A helical minibinder on the active-site face of a thioredoxin

The surface covered by this binder centres on a loop bearing an exposed tryptophan and a cysteine. Beside them lie a few hydrophobic side chains, and around those runs a mostly acidic rim with an arginine at one edge. The target is a thioredoxin family protein from Burkholderiales, and the binder is a helical miniprotein of 63 residues.

Target sequence: MSQAPTVTPVAPDAPGWRVVCLCAAWCRVCEAYQPIFEALARRHPEVGFHWLDIEDEADVLGDLDVETFPCLLVMEGRCPRFFGPLLPQPEPLERLLAALRASPGGPPVVSLSAAWLAHFQSRS

Starting binder sequence: PSARELFNLRSRALRRKVERLNGGPLTADQRRRFEIVRKYFNRHPEVDVYDLMDMFEKKILAQ

Nothing here is measured in a laboratory: the structures are predicted, and each effect is judged by how a model rates the interface.

The starting binder presents its second and third helices. Its Ile36, Val37, Tyr40, Leu52, Met55 and Phe56 gather around the target's Trp26. Further out, the binder's Arg33, Lys39 and Lys59 pair with acidic target residues, and its Asp51 pairs with the target's Arg28. Each step makes one mutation in the best design so far and is compared with that design.

The first step changes valine 37 to proline, in the second helix, and the design ranks far worse. The valine rests against the target's Trp26, whereas with proline the model cannot place the binder reliably. Proline lacks the amide hydrogen that a helical hydrogen bond needs, so it probably disturbs a helix that carries much of the interface.

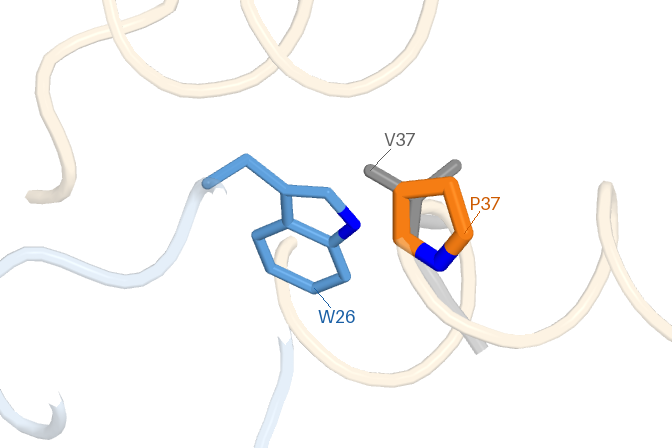
Valine 37 to proline beside the target's Trp26, with the old side chain in gray, the new one in orange and target residues in blue. Dashes in these pictures mark polar contacts in a single prediction; only those that persist from model to model count as bonds in the text.

Mutating aspartate 29 to isoleucine, earlier in the same helix, leaves the design behind in the prediction. The aspartate touches the target's Ala58 at the edge of the site, and the mutant has no dependable bound arrangement. This rim position may suit a polar side chain better than a branched hydrophobic one.

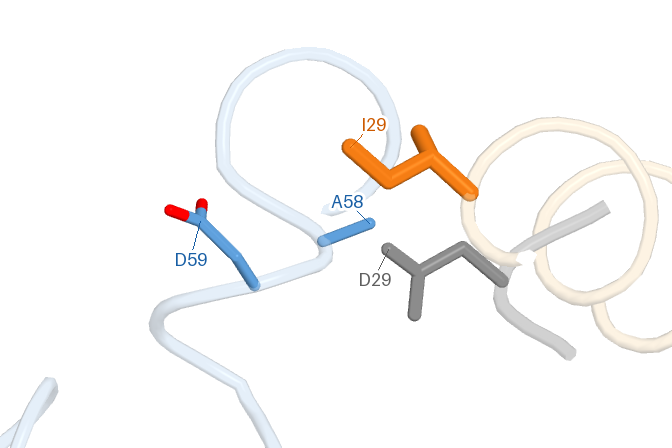
Aspartate 29 to isoleucine, with the target's Ala58 and Asp59.

With arginine 32 to leucine, also in the second helix, predicted binding is greatly improved. The arginine lies against the target's Leu61 and hydrogen-bonds to the backbone of its Gly62, while the leucine only grazes its Ala58. The gains appear elsewhere: binder Arg33 adds a salt bridge to target Asp56, binder Ile36 meets target Glu55, and binder His44 hydrogen-bonds to the backbone of target Glu67. Binder Phe56 loses touch with Glu55. Removing the long arginine plausibly lets the helix settle into a better position. Leu32 is carried forward.

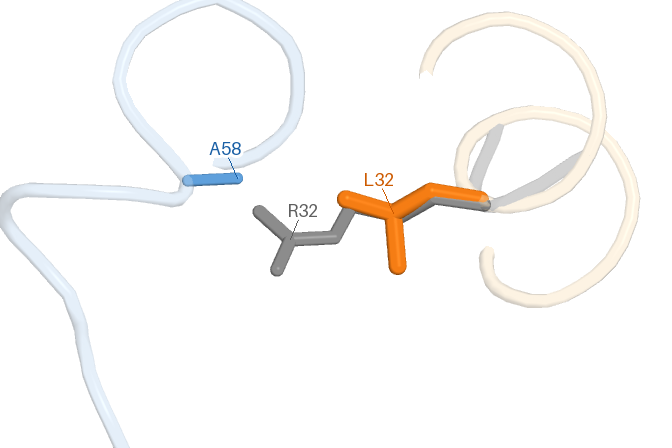
Arginine 32 to leucine near the target's Ala58, with the old binder laid onto the new pose.

Changing lysine 59 to arginine, in the third helix, leaves predicted binding essentially unchanged. The lysine already touches the target's Ala25 and forms salt bridges with its Asp53 and Asp56. Arginine keeps these and also reaches the target's Trp26 and Glu55. Either positive side chain seems to serve this acidic patch, and the lysine stays.

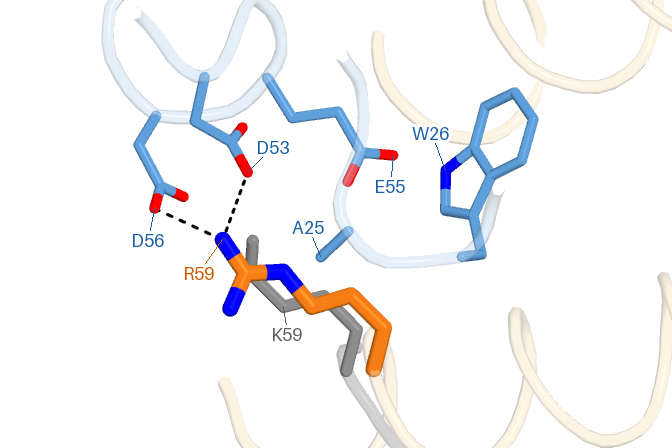
Lysine 59 to arginine, with the target's Ala25, Trp26, Asp53, Glu55 and Asp56.

The next step, tyrosine 40 to methionine in the second helix, makes the design much less likely to bind, by the model. The tyrosine ring lies against the target's Trp26 and Phe69, and without it the model finds no convincing complex. A thin, flexible methionine probably cannot replace a broad ring between these aromatic neighbours.

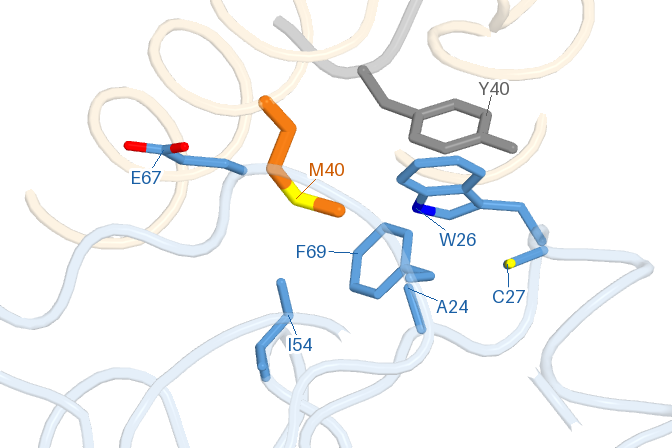
Tyrosine 40 to methionine, with target residues including Trp26, Cys27, Ile54 and Phe69.

One residue back, lysine 39 to leucine ranks far worse. The lysine forms a salt bridge with the target's Asp65, which leucine cannot do, and the mutant's placement becomes uncertain. The charge pair likely helps fix the second helix on this side of the site.

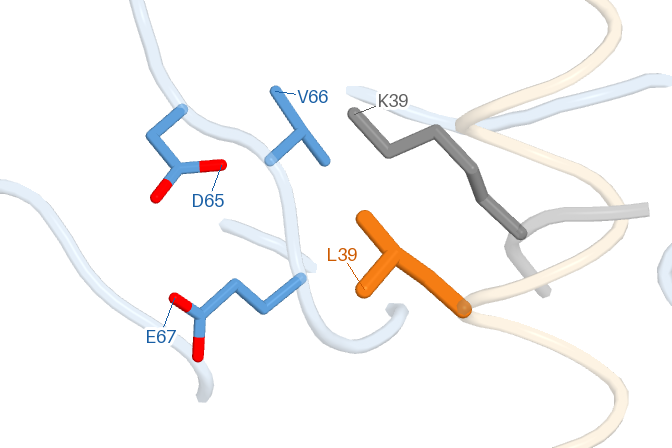
Lysine 39 to leucine, with the target's Asp65, Val66 and Glu67.

When tyrosine 40 is changed to tryptophan, predicted binding is reduced. The new ring still meets the target's Trp26 and Phe69, but the binder's Ile36 loses its contact with Trp26. Aromatic character appears to preserve the local fit, while the extra bulk may ease a neighbour away from the target.

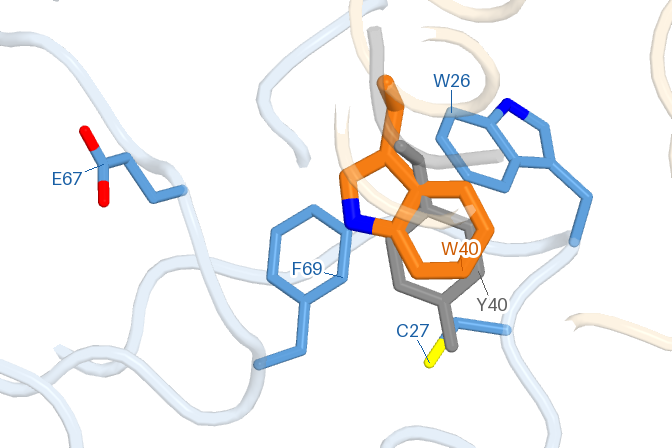
Tyrosine 40 to tryptophan, with the target's Trp26, Cys27, Glu67 and Phe69.

In the third helix, aspartate 51 to methionine comes out far behind in the prediction. The aspartate lies against the target's Arg28 and forms a salt bridge with it. With neutral methionine, no trustworthy bound pose emerges. This suggests that the basic spot on a mostly acidic rim needs its own countercharge.

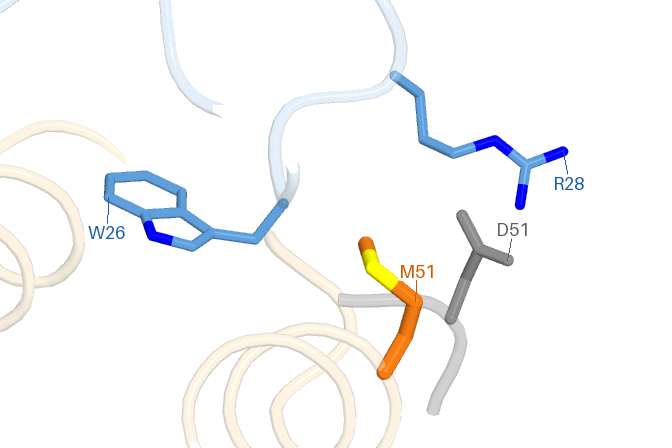
Aspartate 51 to methionine, with the target's Trp26 and Arg28.

Near the end of that helix, isoleucine 60 to leucine ranks better. Neither side chain keeps a steady contact with the target, so the contacts do not explain the gain. Leucine generally favors a helix more than isoleucine does, which could steady the binder itself. Leu60 joins Leu32 in the best design so far.

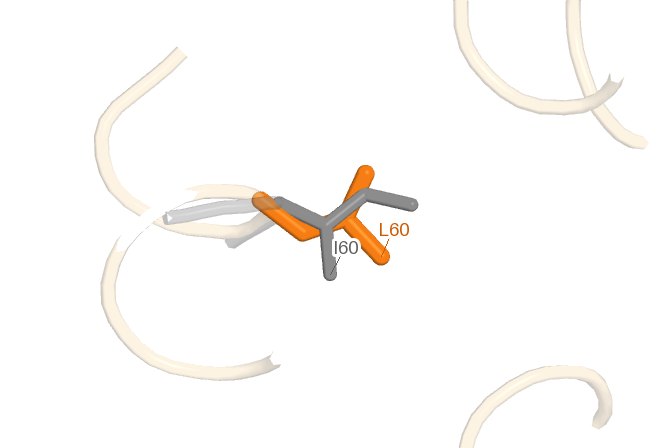
Isoleucine 60 to leucine, with no target residue close enough to be drawn.

Mutating leucine 52 to tryptophan, in the third helix, sharply reduces predicted binding. Both side chains touch the target's Trp26, and the new one adds a hydrogen bond to its backbone. However, binder Ile36 comes away from Trp26, and binder Arg43 trades its salt bridge with target Glu67 for one with Asp65 and a hydrogen bond to the backbone of target Val66. The large ring probably crowds the central cluster and shifts the binder.

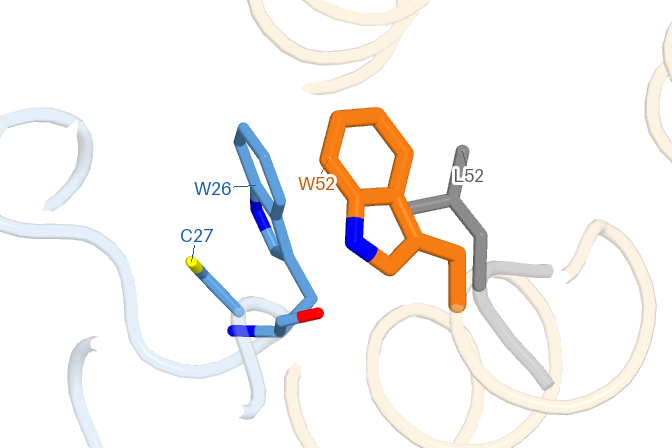
Leucine 52 to tryptophan, with the target's Trp26 and Cys27.

A turn further along, methionine 55 to arginine comes out ahead in the prediction. The methionine lies against the target's Trp26 and Arg28. Arginine keeps both contacts, hydrogen-bonds to the target backbone at Ala25 and Trp26, and forms a salt bridge with target Glu31. Binder Lys59 also gains a salt bridge to target Glu55. The arginine's stem seems to do the methionine's work, while the bonds at its tip outweigh the nearby like charge of Arg28. Arg55 is kept.

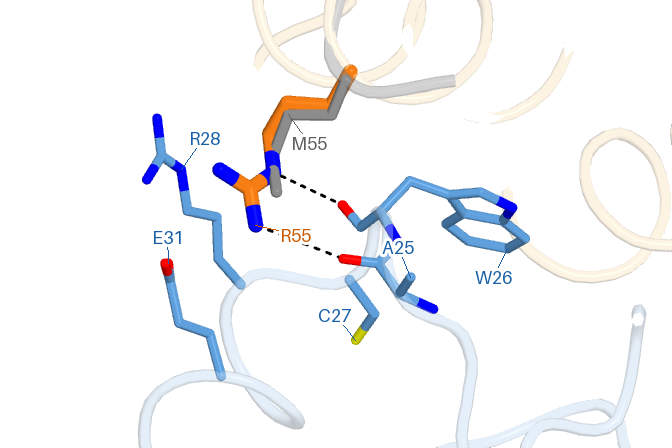
Methionine 55 to arginine, with the target's Ala25, Trp26, Cys27, Arg28 and Glu31.

Late in the second helix, arginine 43 to phenylalanine makes binding far less likely, by the model. The arginine forms a salt bridge with the target's Glu67, whereas the ring merely rests against Glu67 and neighbouring Thr68. Distant salt bridges also disappear, from binder Arg33 to target Asp56 and from binder Lys59 to target Glu55. Nonpolar contact appears a poor substitute for charge at this loop.

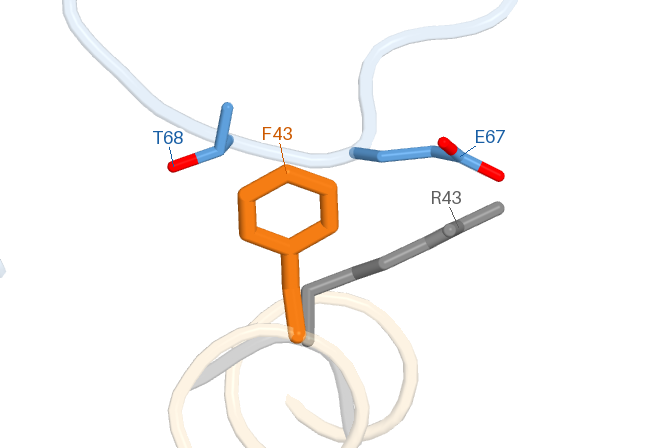
Arginine 43 to phenylalanine, with the target's Glu67 and Thr68.

The step from valine 37 to leucine ranks worse. Leucine still touches the target's Trp26, but binder Ile36 loses both Trp26 and Glu55, and binder Arg33 loses target Asp56. Meanwhile the binder's Asp29 and Leu32 settle against the target's Ala58. The longer side chain may tilt the helix toward the edge of the site at the expense of the centre.

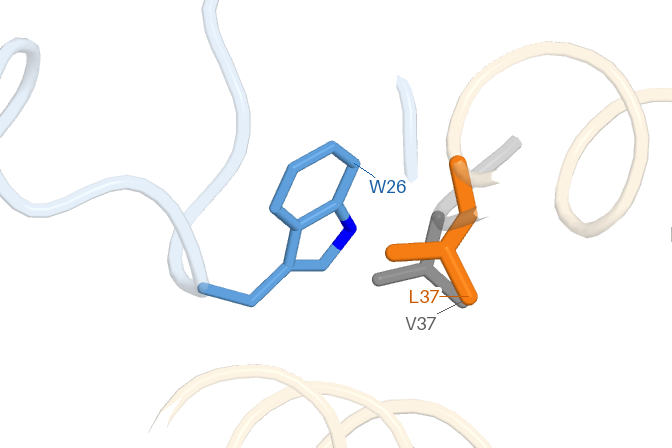
Valine 37 to leucine, with the target's Trp26.

Lysine 59 to arginine, now made in a design carrying Leu60 and Arg55, comes out level in the prediction. Arginine adds a contact with the target's Trp26 and keeps the salt bridges to its Asp53 and Asp56, but lacks the lysine's bridge to Glu55. Charge again seems to matter more than the exact partners, and the lysine is retained.

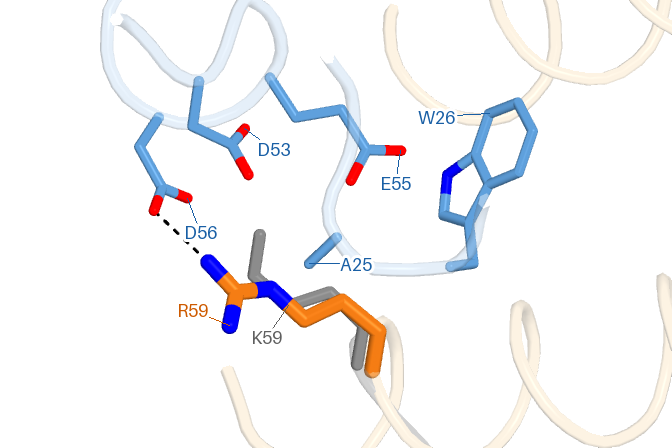
Lysine 59 to arginine, shown with the target's Ala25, Trp26, Asp53, Glu55 and Asp56.

With phenylalanine 56 to glutamine, in the third helix, the design ranks about the same. The ring sits against the target's Trp26, which glutamine only brushes, and binder Lys59 loses its salt bridge to target Glu55. Apparently not every residue around the tryptophan contributes equally. The mutation is not carried forward.

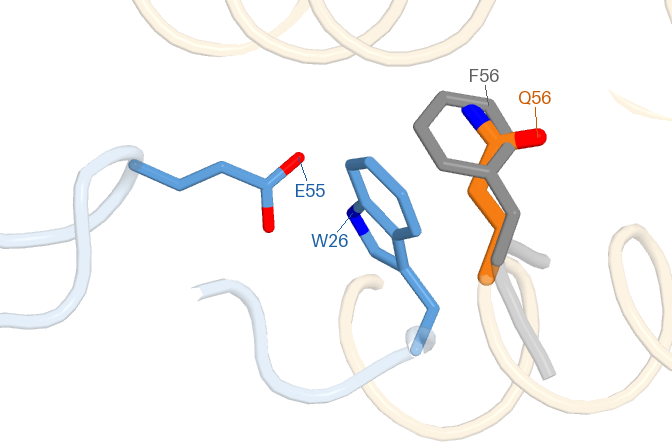
Phenylalanine 56 to glutamine, with the target's Trp26 and Glu55.

Repeated on the best design so far, valine 37 to proline falls far behind in the prediction. This time the binder is placed, with proline against the target's Trp26. Yet binder Arg33 loses its salt bridges to target Glu55 and Asp56, gaining a backbone hydrogen bond to Glu55 instead, and binder Lys59 loses its bridge to Glu55 too. These changes fit the idea that proline distorts the second helix.

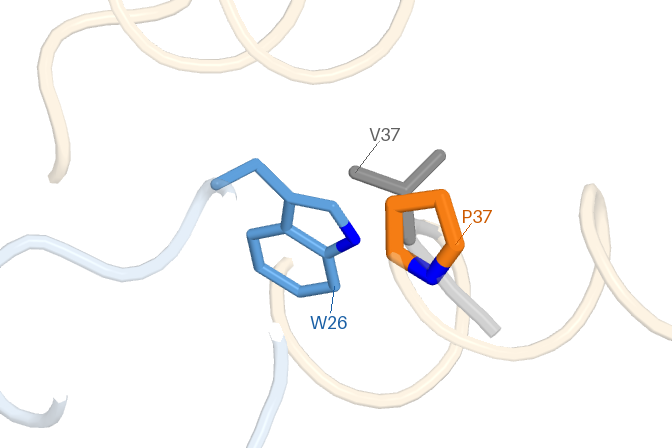
Valine 37 to proline, shown with the target's Trp26.

Predicted binding is greatly reduced by mutating tyrosine 40 to glutamate. The tyrosine here touches the target's Trp26, Cys27 and Phe69. Glutamate loses Cys27 but hydrogen-bonds to target Thr68 and the backbone of Phe69. Elsewhere, binder Arg33 and Ile36 lose target Asp56 and Glu55, respectively. The new hydrogen bonds probably cannot repay the cost of removing a ring and placing a charge among nonpolar groups.

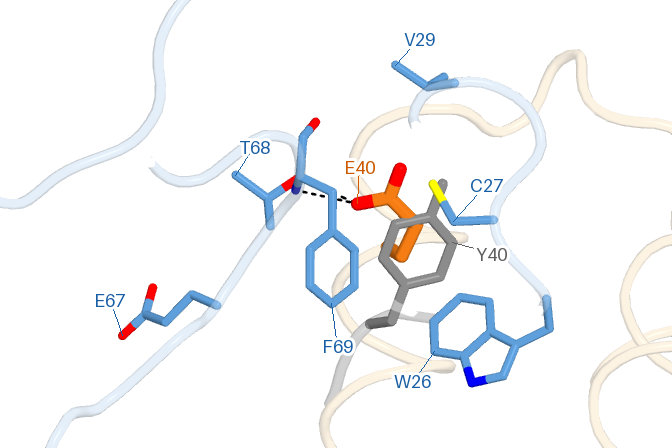
Tyrosine 40 to glutamate, with target residues including Trp26, Cys27, Thr68 and Phe69.

Changing arginine 33 to alanine, in the second helix, gives a design that ranks far worse. Alanine still touches the target's Glu55, but the salt bridges to Glu55 and Asp56 are gone, and the binder's Ile36 and Lys59 lose their hold on Glu55 as well. Added nonpolar contacts from the binder's Leu32 and Ile36 do not make up the difference. The arginine likely anchors the helix to this acidic patch.

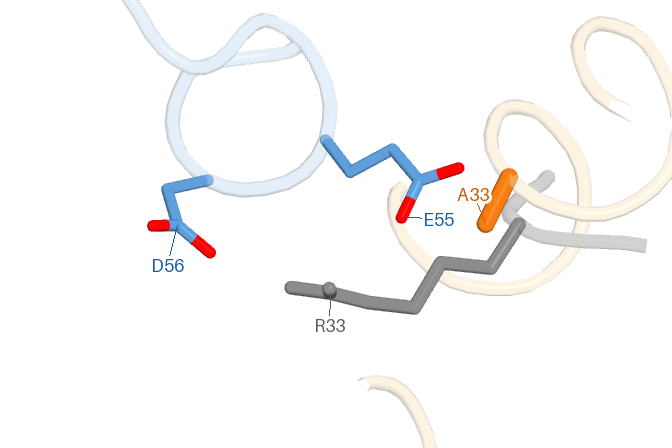
Arginine 33 to alanine, with the target's Glu55 and Asp56.

The best design overall carries three mutations: arginine 32 to leucine, isoleucine 60 to leucine and methionine 55 to arginine. It ranks far better than the starting binder, and its interface is predicted with confidence.

Final binder sequence: PSARELFNLRSRALRRKVERLNGGPLTADQRLRFEIVRKYFNRHPEVDVYDLMDRFEKKLLAQ

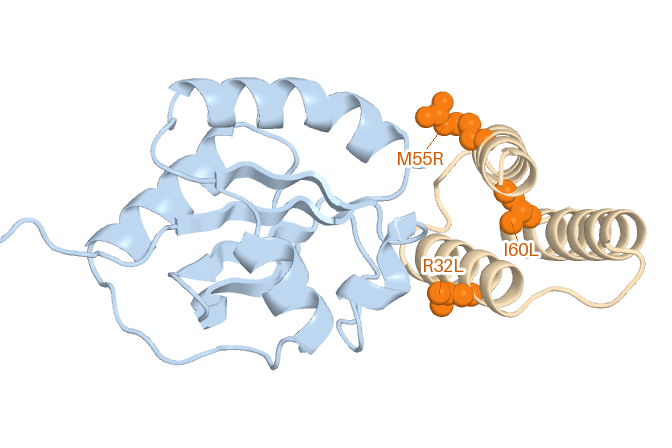
The whole final complex, with the target in pale blue, the binder in pale orange and the side chains that differ from the start as orange spheres.

Against this target, the predictions favor a closely fitted hydrophobic cluster around Trp26, formed by the binder's Ile36, Val37, Tyr40 and Leu52. Size seems to count as much as hydrophobicity. Tyrosine at position 40 outranks methionine, tryptophan and glutamate, and the larger side chains tried at 37 and 52 rank worse. Position 56 is more forgiving and accepts glutamine.

Around that cluster, the predictions favor matched charges: binder Arg33 with target Glu55 and Asp56, binder Lys39 with target Asp65, binder Arg43 with target Glu67, and binder Asp51 with target Arg28. Lysine or arginine serves at binder position 59, and arginine at 55 reaches both the target's backbone and its Glu31. Leucine is preferred to the starting residues at 32 and 60, despite little or no direct contact. By the model, the changes to avoid are proline within the second helix, extra bulk beside the target's tryptophan, an acid in place of the central tyrosine, and nonpolar replacements for Asp29 or for the residues that form the rim's salt bridges.